# Designing a minibinder against a KTSC domain-containing protein

An acidic surface with exposed aromatic rings poses a chemical problem: a binder must cover the nonpolar patches while leaving nearby carboxylates and hydroxyls with polar partners. Here the surface belongs to a KTSC domain-containing protein from Alphaproteobacteria. All structures and outcomes are computed, and no affinity measurement supports them.

Target sequence: MFISPKYVPDAQWDPERWNGLSQEEAMEQMPGDVVMELGEEIASQSWRNGSWSNVYEYNGKFYSFDEVDMVEFDSPQDAFKRANIGRNDFDEIDSQYVDSKYKHLV

Starting binder: SVLDEIRRMADETVKDVEDPEVAEHVRNRAEEIVDETKRQIDEIRRRLGGSDEGREAIELALANARFRVMVFLKRFKKNNGKREARLARQ

Co-folded model of the target and the binder:
């Protein structure tokens, strides 16, 4: 289901909020904003030096954020790895959230 | 210049950040984007010189850099608020 549909259910899509863009157009032009607005944050982590990362689940895919760039993955394991969720060898973790559904991946 | 604008955007974003290590991190990330963009521009100049194609590629690289920094700083504001809330509960 999530792989085949090009969009999440449109009941939550408001074209006025997105400057008249369709969901497909918004995902093409500003995919990070769409994922952050409509996706579910399944992990968030910060380190003592101020750096952070996040992972979202949206429309059957997983998106890792490294402060600047977003990368799409088919699996939460790969998204967590790219986002360094649980990693503390370069700096101490000072804040962490992981959705209970995915805690076994940390 | 666009690169100077990027630095000003970072400075404005962190002016109210009390932890100097966090403020320094944000400035450093913005500077990394600047440095990466400078390298991209240098490569475009080596490959394309002063051609119209080269000028268009440079303009696109600069626009992309500005956009990436805007997105970064927007995300910083949101995530720093979440971080502070989590630390306050500890």
């Amino acid at each position: 289901m999530f792989i085949s549909p090009k969009y999440v259910p449109d009941a939550q899509w408001d074209p006025e909020r997105w400057n008249g863009l369709s969901q497909e157009e918004a995902m093409e032009q500003m995919p990070g904003d769409v994922v952050m607005e409509l996706g579910e944050e399944i992990a968030s982590q910060s380190w003592r030096n101020g750096s952070w990362s996040n992972v979202y689940e949206y429309n059957g895919k997983f998106y890792s954020f490294d402060e600047v760039d977003m990368v799409e993955f088919d699996s939460p394991q790969d998204a967590f790895k790219r986002a360094n969720i649980g990693r503390n060898d370069f700096d101490e973790i000072d804040s962490q959230y992981v959705d209970s559904k995915y805690k076994h991946l940390v | 210049s666009v690169l100077d604008e990027i630095r000003r955007m970072a400075d404005e974003t962190v002016k109210d950040v009390e932890d100097p290590e966090v403020a320094e991190h944000v400035r450093n990330r913005a500077e990394e984007i600047v440095d990466e963009t400078k390298r991209q521009i240098d490569e475009i100049r080596r490959r394309l010189g002063g051609s119209d194609e080269g000028r268009e590629a440079i303009e696109l690289a600069l626009a992309n850099a500005r956009f990436r920094v805007m997105v970064f700083l927007k995300r910083f504001k949101k995530n720093n608020g979440k971080r502070e809330a989590r630390l306050a509960r500890q």

The 90-residue binder meets the target through its second and third helices. Each design is made from, and compared with, the best so far, called the template. All changes are in the binder.

## Phe76Val and Lys82His

In helix 3, Phe76 rests against target Trp52, and Lys82 forms a salt bridge with target Glu41. Predicted binding is weaker, and no reliable placement emerges. Valine offers less surface and histidine is mostly uncharged, so either could be responsible.

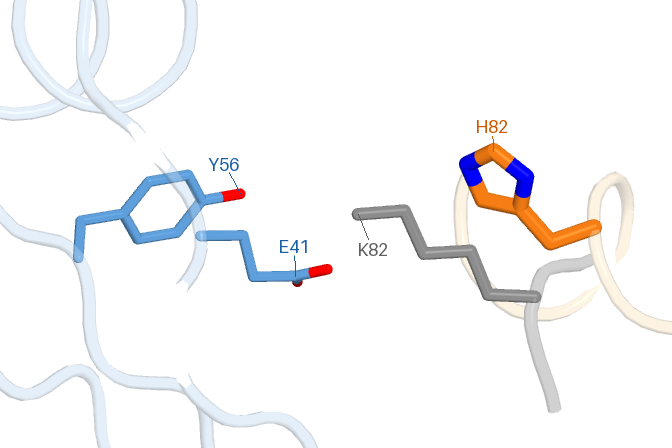
Lys82His overlaid on the template's pose near Glu41 and Tyr56, with the old side chain gray, the new one orange and target residues blue. Here and below, any dashes link polar atoms that lie close in one sampled model; only those that persist from model to model count as bonds in the text.

## Phe72Tyr and Asn80Tyr

Both lie in helix 3, where Phe72 touches target Trp52, Glu67 and Val68, and Asn80 has no lasting partner. Predicted binding is stronger, and this design becomes the template. Tyr72 keeps those neighbors, while Tyr80 stays unengaged. The binder shifts: its Arg75 gains a salt bridge to target Asp33 and leaves Phe65, and its His25 packs less against Glu67. The new charge pair may explain the gain.

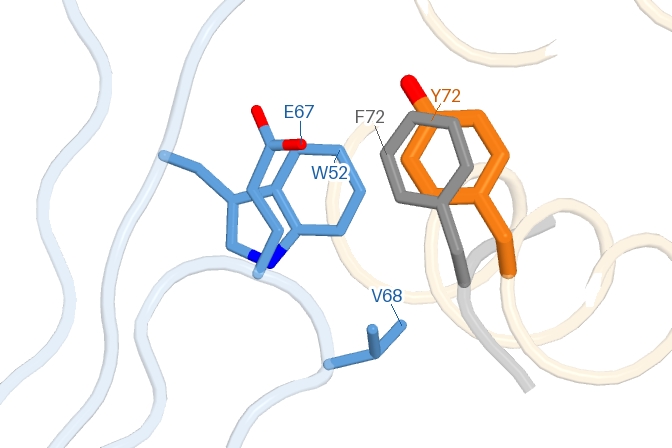
Phe72Tyr beside target Trp52, Glu67 and Val68.

## Glu21Gln, Arg75Phe and Phe76Leu

Glu21, in helix 2, touches target Asn49. Arg75 engages target Asp33, Met36 and the Val68 backbone, while Phe76 meets Trp52. Predicted binding is sharply reduced, with no dependable bound structure. Phenylalanine cannot replace arginine's polar bonds, a plausible cause among several.

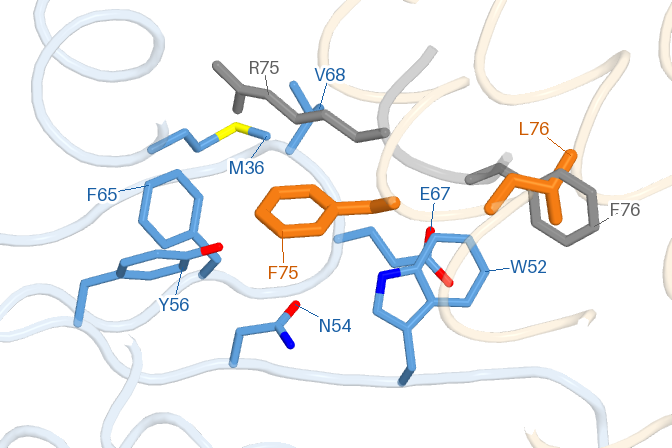
Arg75Phe and Phe76Leu near target Met36, Trp52 and Val68.

## Lys82Met and Leu87Phe

Lys82 pairs with target Glu41, and Leu87, late in helix 3, grazes target Asp94. The combination is computed to be strongly unfavorable, leaving the binder's position uncertain. Lost charge pairing or added bulk near a carboxylate could account for this.

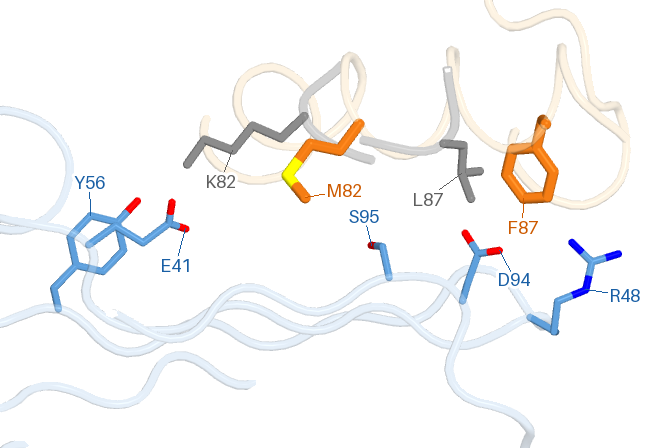
Lys82Met and Leu87Phe with target Glu41, Asp94 and nearby residues.

## Leu60Glu and Tyr72Phe

Leu60, in helix 3, lies outside the interface, while Tyr72 touches target Trp52, Glu67 and Val68. Predicted binding is reduced. Phe72 keeps these contacts and binder Arg68 pairs with target Asp69, but Arg75 abandons Asp33 for Phe65. This reversal suggests that tyrosine supports the Asp33 bridge, although Leu60Glu may also contribute to the decline.

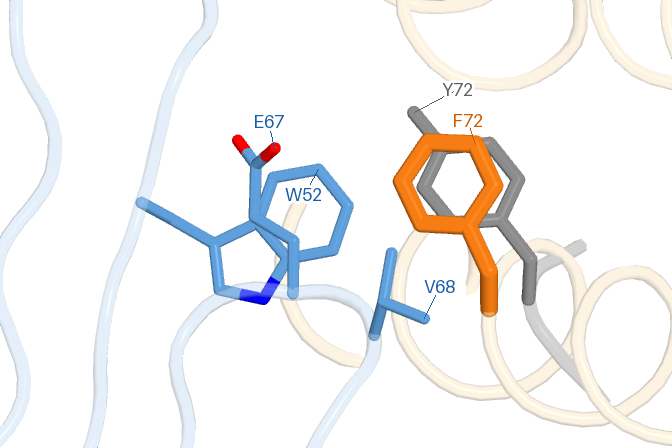
Tyr72Phe beside target Trp52, Glu67 and Val68.

## Tyr72Lys and Lys78Arg

Tyr72 covers the patch around target Trp52, and Lys78, further along helix 3, brushes target Met36 and Tyr56. These changes are expected to reduce affinity greatly, and the complex cannot be modelled reliably. Lysine probably substitutes poorly for a broad ring, despite the nearby acids.

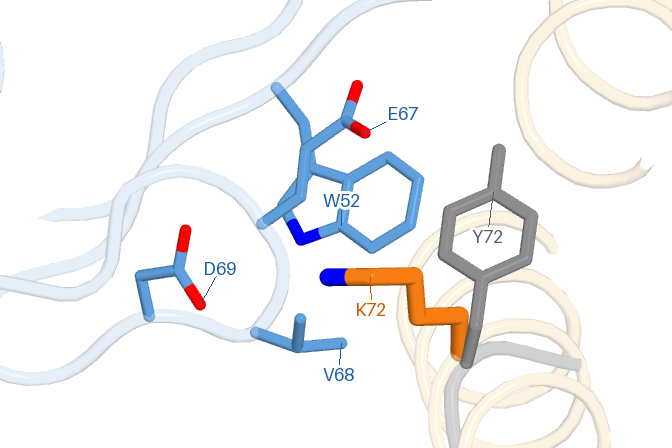
Tyr72Lys overlaid on the template's pose near target Trp52, Glu67, Val68 and Asp69.

## Val22Ser and Asn79Met

Val22, in helix 2, contacts target Gly50. Asn79, in helix 3, lies against target Trp52 and hydrogen-bonds to Asn54. Predicted binding is much weaker, without a settled orientation. Methionine cannot donate a side-chain hydrogen bond and serine offers less nonpolar surface, so both may matter.

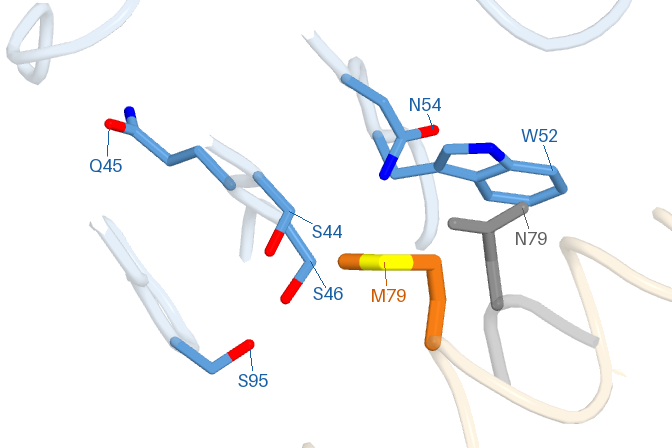
Asn79Met among target Ser44, Ser46, Trp52 and Asn54.

## Tyr72His and Arg86Asn

Tyr72 meets target Trp52, Glu67 and Val68, while Arg86, near the end of helix 3, lies along target Ser95 and Tyr97. The pair is computed to be highly unfavorable, and no credible complex results. Both replacements are smaller and may cover their sites less well.

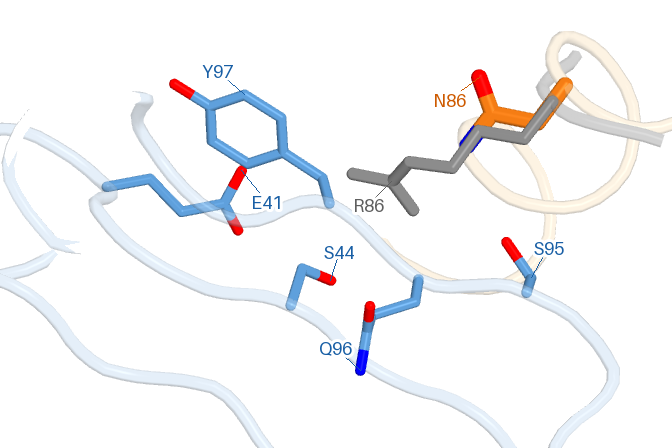
Arg86Asn overlaid on the template's pose near target Glu41, Ser95 and Tyr97.

## Glu31Gln and Lys38Glu

Neither of these helix 2 residues has a persistent target partner. Predicted binding is improved, and both changes enter the template. The new residues also stay off the interface, while binder Lys82 gains a hydrogen bond to target Tyr56. Direct contacts do not explain how the changes help.

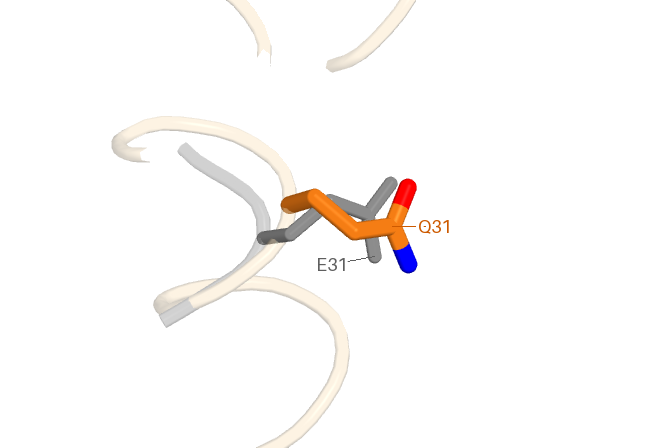
Glu31Gln, with no target residue close enough to be drawn.

## Asp42Ala, Glu56Ala and Asn79Gln

Binder Asp42 (helix 2) and Glu56 (helix 3) sit away from the target, whereas Asn79 engages target Trp52 and Asn54. The changes are expected to enhance affinity, and all are carried forward. Gln79 keeps both contacts and adds hydrogen bonds to target Ser44 and Ser46, presumably through its longer reach. The alanines touch nothing on the target, but may help by favoring helix and removing negative charge.

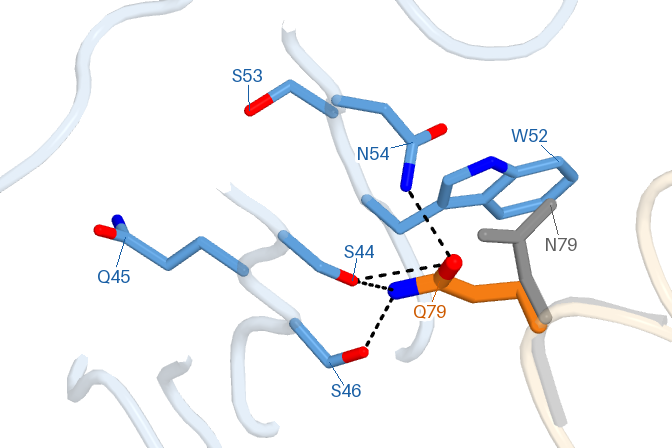
Asn79Gln among target Ser44, Ser46, Trp52 and Asn54.

## Gln79Asp and Lys82Gln

Gln79 hydrogen-bonds to target Ser44, Ser46 and Asn54, and Lys82 pairs with Glu41. Predicted binding is far weaker, and the docking is unresolved. Adding a carboxylate while removing a cation likely suits this acidic surface poorly.

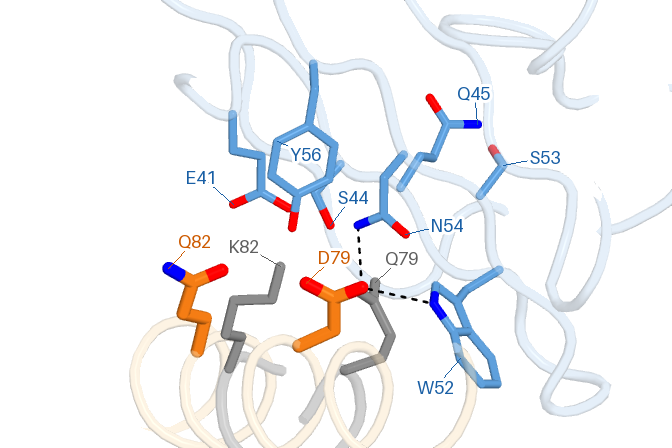
Gln79Asp and Lys82Gln near target Glu41, Ser44, Trp52 and Asn54.

## Glu21Ala, Val71Trp and Arg83Asp

Glu21 touches target Asn49. In helix 3, Val71 grazes target Val68 and Arg83 forms a salt bridge with Asp94. Predicted binding is greatly reduced. Ala21 only skims the target's Arg48–Asn49 loop, Trp71 reaches Gly32, Asp33, Met36 and the Val68 backbone, and Asp83 hydrogen-bonds to Ser46. However, the Arg83–Asp94 and Arg75–Asp33 bridges both disappear, which probably outweighs the added contacts.

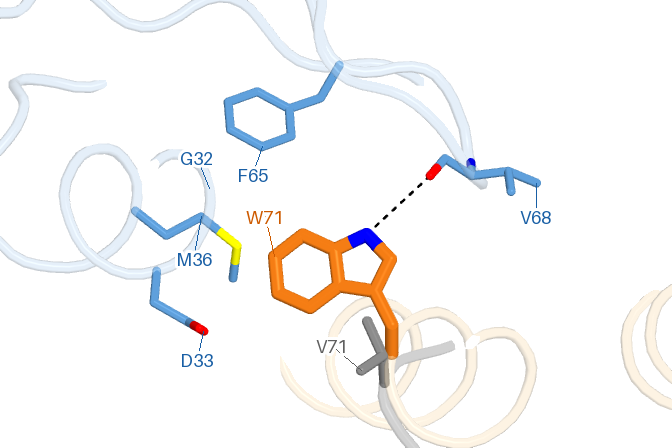
Val71Trp beside target Gly32, Asp33, Met36, Phe65 and Val68.

## Arg75His and Phe76Asn

Arg75 pairs with target Asp33 and touches Met36 and Val68, while Phe76 contacts Trp52. Computed as strongly unfavorable, this design has no trustworthy bound arrangement. Losing a long cation and an aromatic ring together probably undermines the center of the interface.

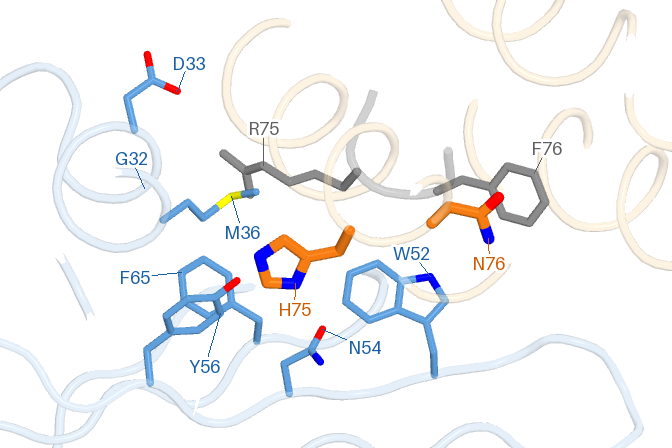
Arg75His and Phe76Asn near target Asp33, Met36 and Trp52.

## Arg29Lys and Lys74Tyr

Arg29, in helix 2, forms a salt bridge with target Glu67, while Lys74, in helix 3, has no consistent partner in this template. A large reduction in affinity is expected. Lys29 keeps the bridge and Tyr74 stays unengaged. Binder Tyr72 and Arg75 lose their packing against target Val68, though Arg75 gains a hydrogen bond to its backbone. These modest differences do not clearly explain so large a decline.

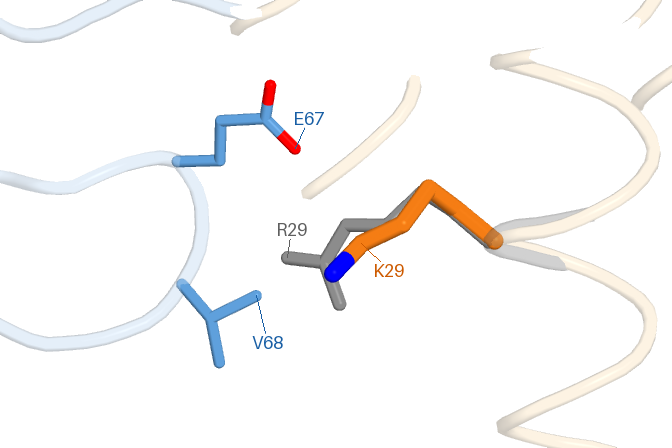
Arg29Lys near target Glu67 and Val68, with the template overlaid on the new pose.

## Glu21Tyr, Val22Glu and Arg29Lys

These helix 2 residues contact target Asn49, Gly50 and Glu67, respectively. Predicted binding is much weaker, and the model cannot place the binder with confidence. Arg29Lys recurs in an unfavorable design, hinting that arginine's broader hydrogen bonding matters, but a carboxylate beside Gly50 could also hurt.

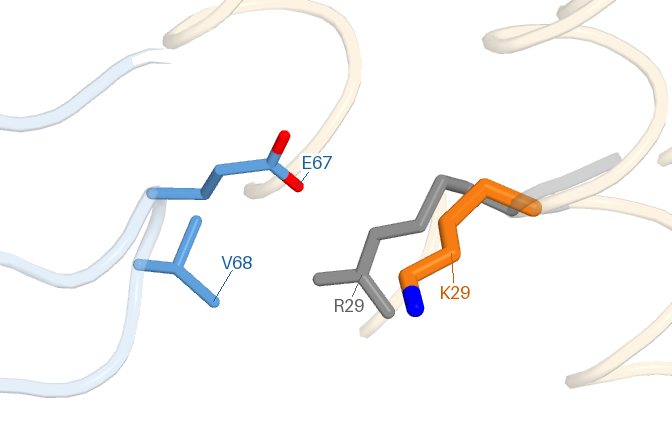
Arg29Lys overlaid on the template's pose near target Glu67 and Val68.

## Glu18Pro and Gln79His

Glu18 occupies a binder loop clear of the target, while Gln79 engages target Ser44, Ser46, Trp52 and Asn54. Predicted binding is stronger, and both changes are kept. His79 retains all these partners except Ser46, and Pro18 stays off the interface. Binder Arg83 gains a hydrogen bond to target Ser95, while Glu21 and Val22 lose their contacts and Asp19 comes near the like-charged target Asp94. Histidine's polar ring may suit Trp52 and its neighbors, or proline may stiffen the loop.

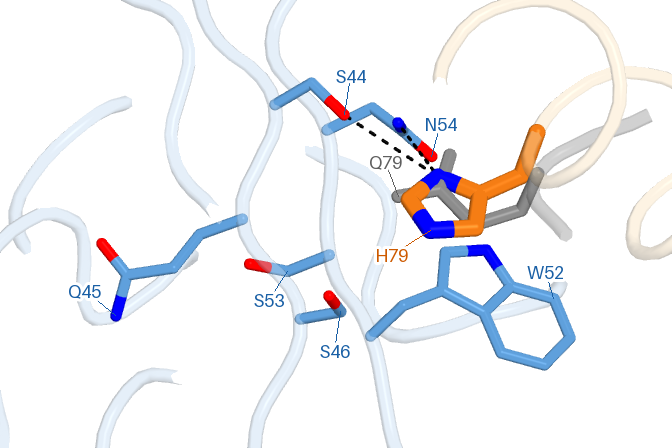
Gln79His among target Ser44, Ser46, Trp52 and Asn54.

## What the predictions favor

The best design overall is the last, with a confidently modelled interface and far stronger predicted binding than the start. It carries Glu18Pro, Glu31Gln, Lys38Glu, Asp42Ala, Glu56Ala, Phe72Tyr, Asn79His and Asn80Tyr.

Final binder: SVLDEIRRMADETVKDVPDPEVAEHVRNRAQEIVDETERQIAEIRRRLGGSDEGRAAIELALANARFRVMVYLKRFKKHYGKREARLARQ

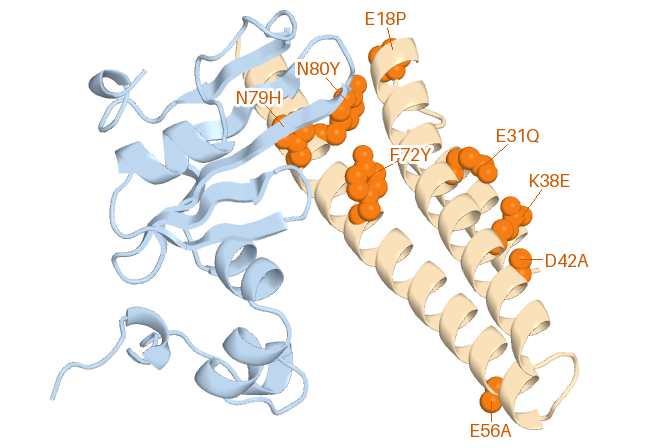
The final complex, with the target pale blue, the binder pale orange and side chains that differ from the start as orange spheres.

Because no change is tested alone, individual preferences remain inferences. The predictions favor large aromatic rings against target Trp52, with tyrosine at binder position 72 and phenylalanine at 76. Position 79 suits a neutral hydrogen-bond donor, such as glutamine or histidine, that reaches target Ser44 and Asn54.

Around this center, long cations meet the target's acids: Arg29 with Glu67, Lys74 and Arg75 with Asp33, Lys82 and Arg86 with Glu41, and Arg83 with Asp94. Binder His25 also hydrogen-bonds to Glu67, and Lys78 lies against Met36. The predictions argue against neutralizing or reversing these charges, shrinking the rings, placing methionine or aspartate at 79, or adding bulk at the expense of salt bridges.